User: A methionine on a helix of the bacterial toxin RelE lies against several side chains of a 79-residue minibinder. Here are both chains.

Target: MHILTIILVRMTDKRFHLIYDTEFVVQMRSIERKYHSLIRETIEQQLVLEPDVETHNRKQLVRATTFGARWELRFDANNEFRLFYSIYPEKAEVHILAIGIKVRERLYIGGKEVKL

Starting binder: MLSLKEYMKIYEKAKKKRDKEPEGSGRFEALYKTMMKTFDKFFKEAKRMLKEGEKVSEEDIENLIEMIKFLYPSFLDNL

How do they meet?

Model: That methionine is the target's M11, touched by binder F39, F43, I68, Y72 and F75. The binder's second and third helices and its tail also cover nearby target residues L4, I7 and L8. Every structure and outcome here is computed, so all talk of binding is inference without measurement.

User: What does the first step, F28Y in the binder's second helix, do?

Model: Predicted stability is about unchanged. The phenylalanine grazes target S37 and E41, while the tyrosine rests against S37, apparently gaining little from its hydroxyl. The starting sequence remains the working design.

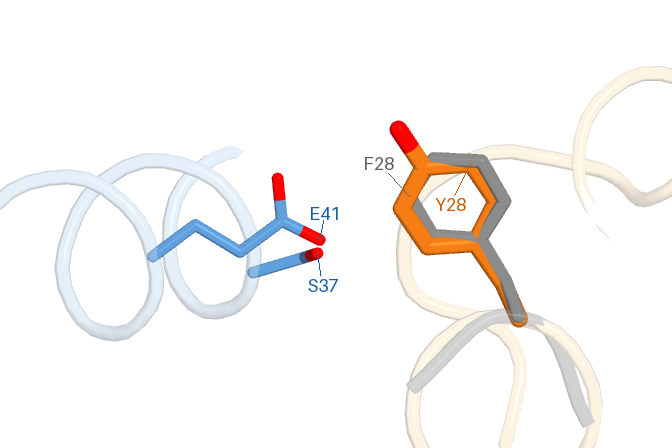
F28Y near target S37 and E41, with the old side chain gray, the new one orange and target residues blue. Each close-up shows one of several predicted models, with close polar atoms joined by dashes; the discussion ignores those that don't recur across predictions.

User: And Y72M, in the loop after the third helix?

Model: It is predicted to destabilize the complex. The tyrosine lies against target M11, Q45, V48 and L49, whereas the variant cannot be placed reliably. A flexible methionine may be a poor substitute for that broad ring, and Y72 stays.

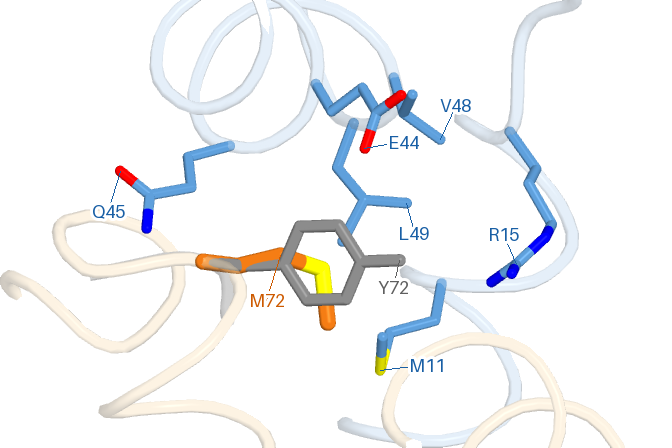
Y72M laid onto the earlier pose, near target M11, Q45, V48 and L49.

User: What about F43A, in the second helix?

Model: The complex is predicted to be about as stable. The ring covers target L8 and M11, while alanine only brushes L8 and T12. Binder K44 and A46 pick up contacts with T12 and L8, perhaps compensating. The substitution is not kept.

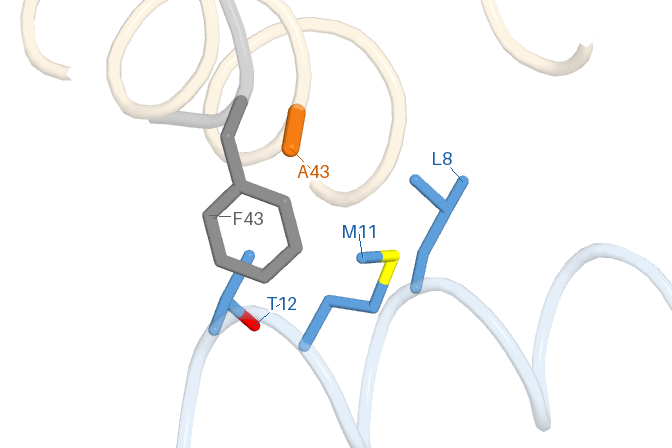
F43A beside target L8, M11 and T12.

User: How does M36F, on the same helix, fare?

Model: It is predicted to stabilize the complex and joins the working design. The methionine has no lasting contact, but phenylalanine settles against target Q45 and Q46, whose flat amides can suit a ring. The pose shifts too: binder F28 reaches target H56, and K33 replaces R18 in a salt bridge with target E41.

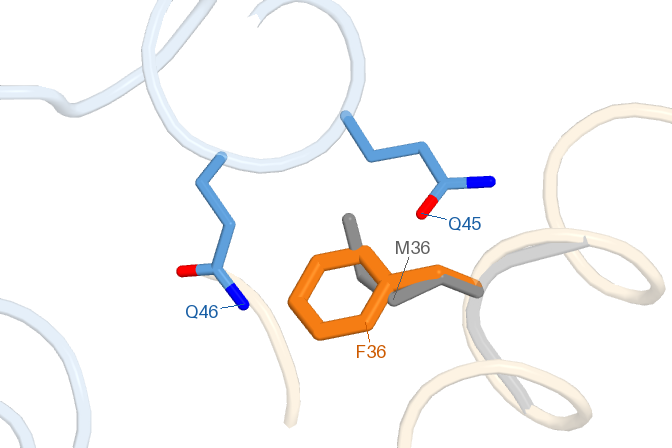
M36F near target Q45 and Q46, with the old binder laid onto the new pose.

User: Next come E29W, F43L and Y72F together.

Model: The prediction is that they destabilize the complex, so none is kept. Tryptophan spreads over target T42, Q46, N57, F75 and D76 but loses the glutamate's hydrogen bonds to the D76 and A77 backbone. Leucine keeps M11 without L8. F72 still touches L49 and E50 but lacks the tyrosine's hydrogen bond to the Q45 backbone. Lost polar contacts may matter, though no single cause is isolated.

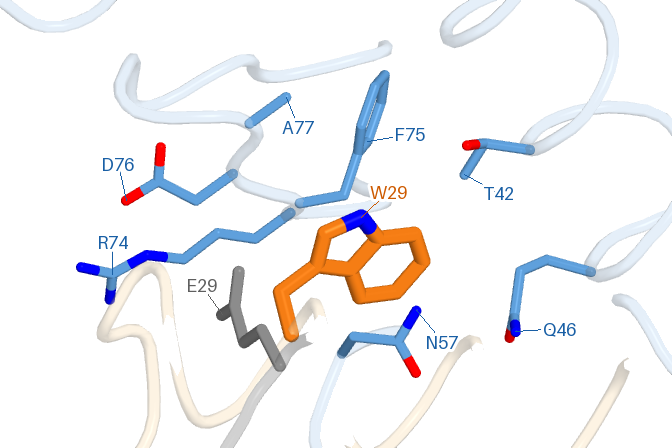
E29W among target T42, Q46, N57, F75, D76 and A77.

User: And R18Y in the first helix, with K37F and Y72N?

Model: They are predicted to destabilize the complex greatly, leaving no dependable placement, and are dropped. R18 only skims target H56, but K37F removes a salt bridge to E41 and Y72N removes the ring beside L49 and E50. Either loss could contribute.

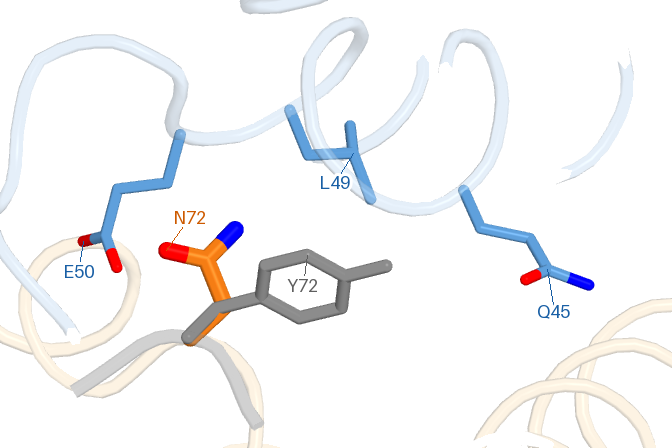
Y72N laid onto the earlier pose, near target Q45, L49 and E50.

User: What happens with F28D?

Model: This substitution alone is predicted to destabilize the complex severely. Phenylalanine leans on target H56, whereas aspartate finds no stable partner and the binder sits differently. A short, charged group probably cannot replace that ring contact. F28 stays.

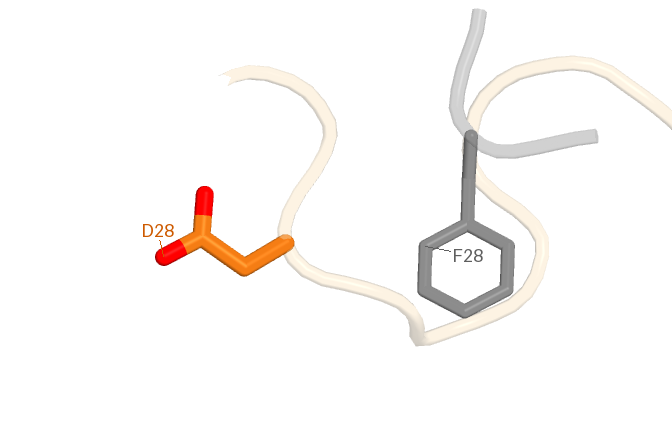
F28D with the old binder laid onto the new pose and no target residue near enough to draw.

User: How about E29Q, Y32T and F36M, all in the second helix?

Model: The set is predicted to destabilize the complex sharply and is discarded. Glutamine keeps the hydrogen bond to target D76's backbone but not A77's, threonine gives up the tyrosine's contact with H56, and methionine touches Q45 without Q46. Undoing the earlier gain at 36 is a plausible cause, though not separated here.

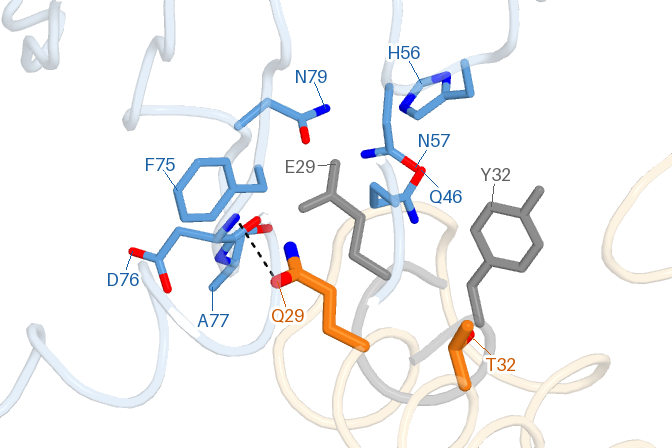
E29Q and Y32T near target H56, N57, D76 and A77.

User: And Y32P with L64M in the third helix and L76P in the tail?

Model: These are predicted to destabilize the complex heavily, and are not adopted. Beforehand, Y32 contacts target H56, L64 grazes L4 and I7, and L76 grazes R10. Afterward the binder's position is uncertain. The prolines might distort the backbone, but that is conjecture.

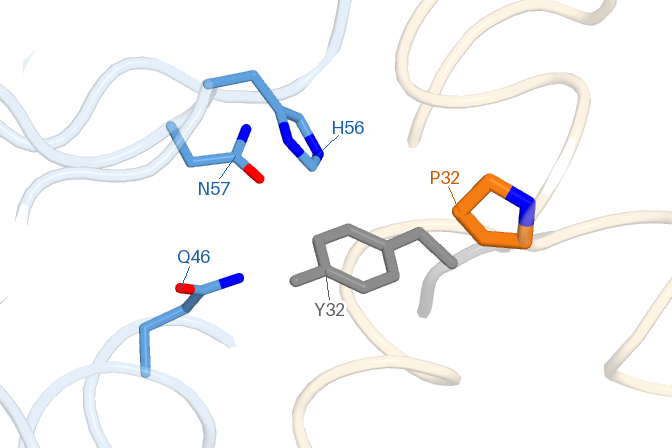
Y32P laid onto the earlier pose, near target Q46, H56 and N57.

User: What do Y32T, K33F and K47R do?

Model: Together they are predicted to stabilize the complex, and all enter the working design. F33 trades the lysine's salt bridge with target E41 for contact across L38, E41 and Q45, where a ring can cover leucine and the carbon stems of polar side chains. T32 leaves H56 and just reaches N57, while R47 touches L8 more lightly than lysine does. The new ring is an appealing explanation, but the credit belongs to the set.

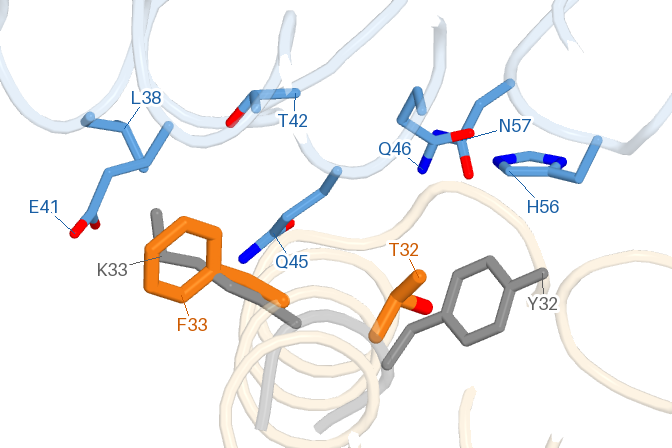
K33F and Y32T near target L38, E41, Q45, H56 and N57.

User: What about E29N alone?

Model: It is predicted to stabilize the complex further and is carried forward. Glutamate here hydrogen-bonds to target H56 and N57 and touches D76. Asparagine keeps N57 and nestles against target F75 and D76. A shorter, neutral side chain may fit better beside that acidic aspartate.

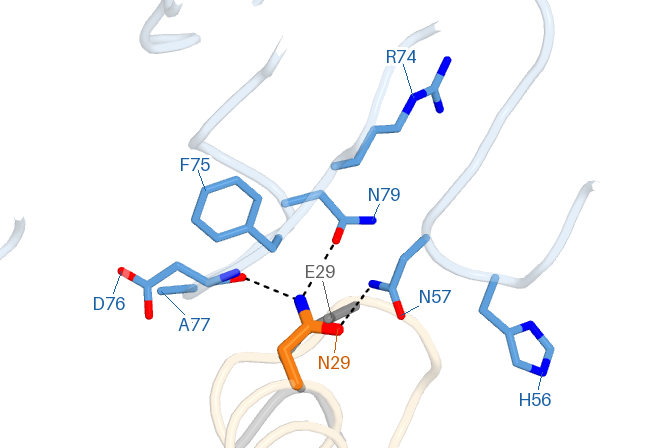
E29N beside target H56, N57, F75 and D76.

User: And F43P, within the second helix?

Model: Proline is predicted to stabilize the complex and joins the working design. It keeps the phenylalanine's contact with target M11 but releases L8. Binder R47 now lies against L8 and hydrogen-bonds to its backbone and to T12. Proline usually strains helices, and alanine brings no gain in the earlier step, so a local reshaping may matter more than small size.

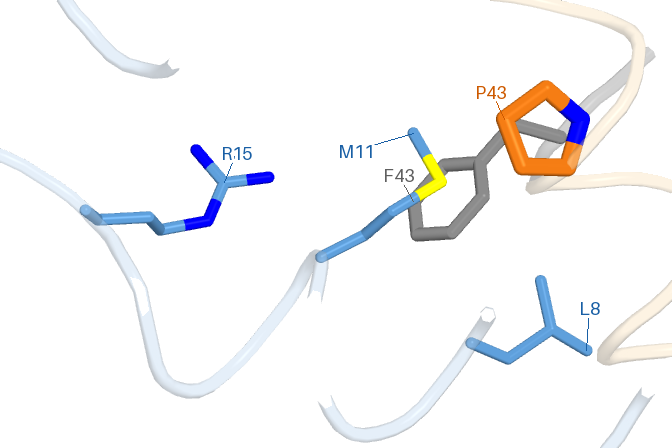
F43P beside target L8, M11 and R15.

User: How does I61T, in the third helix, compare?

Model: Predicted stability hardly moves. Both side chains touch target L4, and threonine's similar branching probably preserves the fit. The working design keeps I61.

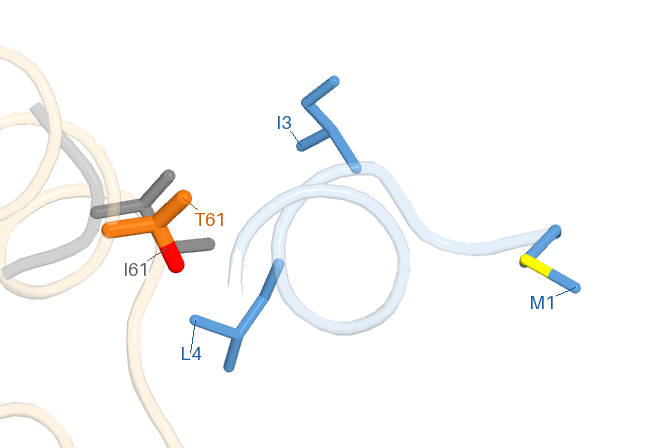
I61T near target M1, I3 and L4.

User: Then E23K, K55E and S74G, all in loops?

Model: The combination is predicted to destabilize the complex markedly and is set aside. K23 loses the glutamate's hydrogen bond to target H56, position 55 has no regular partner either way, and G74 keeps the backbone hydrogen bond to E50. Binder N29, F33 and L76 also lose contacts, suggesting a wider loosening of unclear origin.

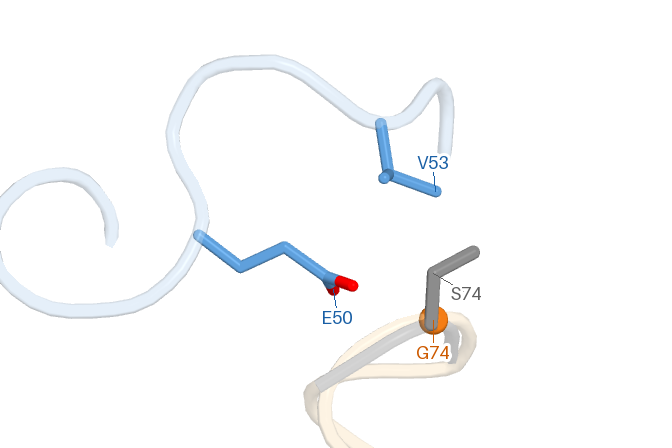
S74G near target E50 and V53.

User: What does E23K do by itself?

Model: It leaves the complex about as stable in the prediction. Lysine still rests against target H56, so the hydrogen bond seems dispensable. The previous loss therefore probably involves K55E, S74G or the combination. E23 stays.

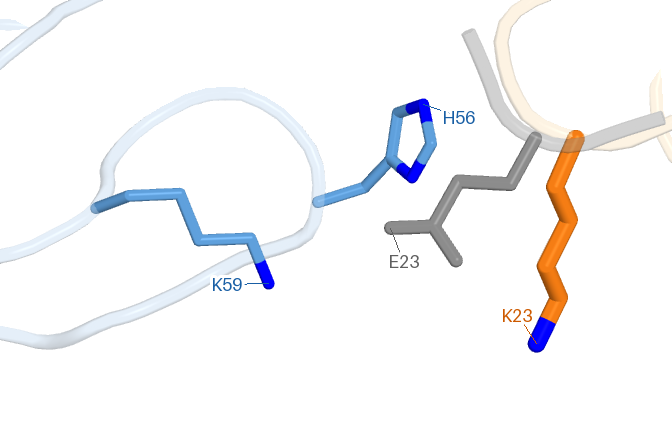
E23K near target H56 and K59.

User: And F36E?

Model: Glutamate is predicted to destabilize the complex drastically and is not kept. The ring against target Q45 and Q46 is gone, and the binder has no reliable placement. Since phenylalanine also outdoes methionine, this spot seems to favor a broad, uncharged surface.

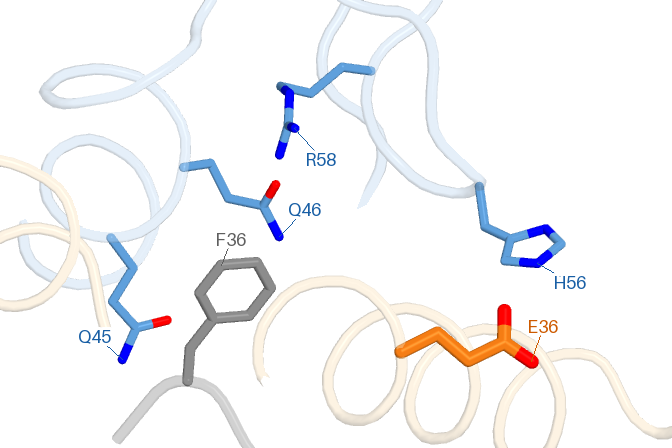
F36E laid onto the earlier pose, near target Q45, Q46, H56 and R58.

User: What about K16A in the first helix, with I61T and Y72L?

Model: They are predicted to destabilize the complex and are left out. Position 16 has no persistent contact before or after, and T61 still meets target L4. Leucine retains L49 and E50 but loses the tyrosine's hydrogen bond to the Q45 backbone.

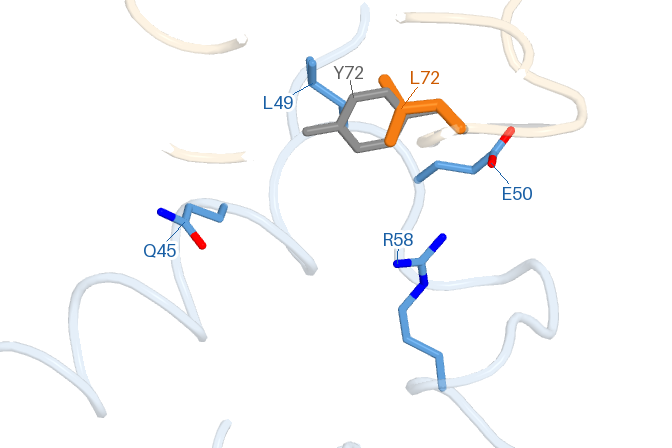
Y72L, from the combined variant, near target Q45, L49, E50 and R58.

User: And Y72L alone?

Model: It too is predicted to destabilize the complex, which could account for the previous result. Again the bond to target Q45 disappears, as does binder N29's to the D76 backbone. Every replacement tried at 72 lacks the hydroxyl-bearing ring, so its reach and hydrogen bonding probably both matter. Y72 stays.

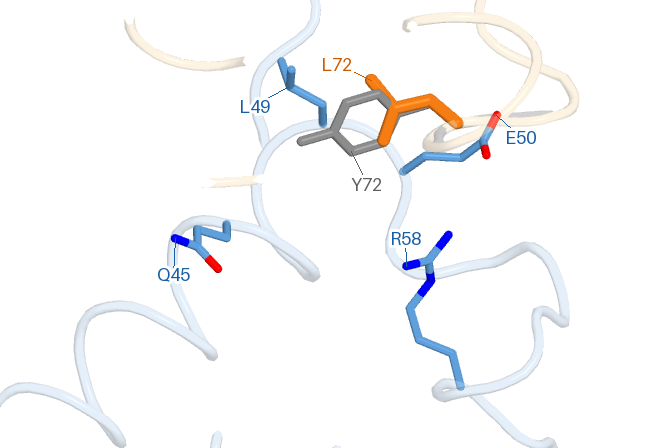
Y72L near target Q45, L49, E50 and R58.

User: Which design comes out best?

Model: The one carrying E29N, Y32T, K33F, M36F, F43P and K47R. It is predicted to form a far more stable complex than the start, with a confidently modelled interface.

Final binder: MLSLKEYMKIYEKAKKKRDKEPEGSGRFNALTFTMFKTFDKFPKEARRMLKEGEKVSEEDIENLIEMIKFLYPSFLDNL

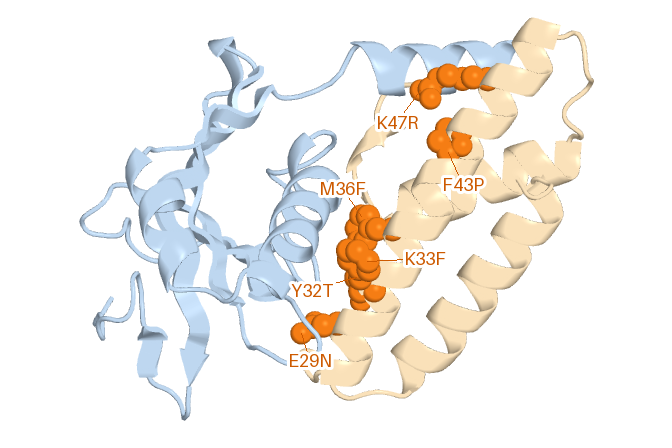
The final complex, with the target pale blue, the binder pale orange and side chains that differ from the start as orange spheres.

User: So what does this target want from a binder?

Model: The predictions favor aromatic rings at binder 36 against target Q45 and Q46, at 28 against H56, and at 72, where tyrosine touches L49 and E50 and bonds to the Q45 backbone. Phenylalanine at 33, over L38, E41 and Q45, is supported as part of a set. Position 29 favors a short, neutral amide beside N57 and D76.

Along the target's first helix, the best model has P43, F39 and binder F75 on M11, R47 hydrogen-bonding to L8 and T12, and aliphatic side chains covering L4 and I7. Positions 23 and 61 tolerate the single changes tried. The predictions argue against acidic residues at 28 or 36, and against giving up the tyrosine at 72.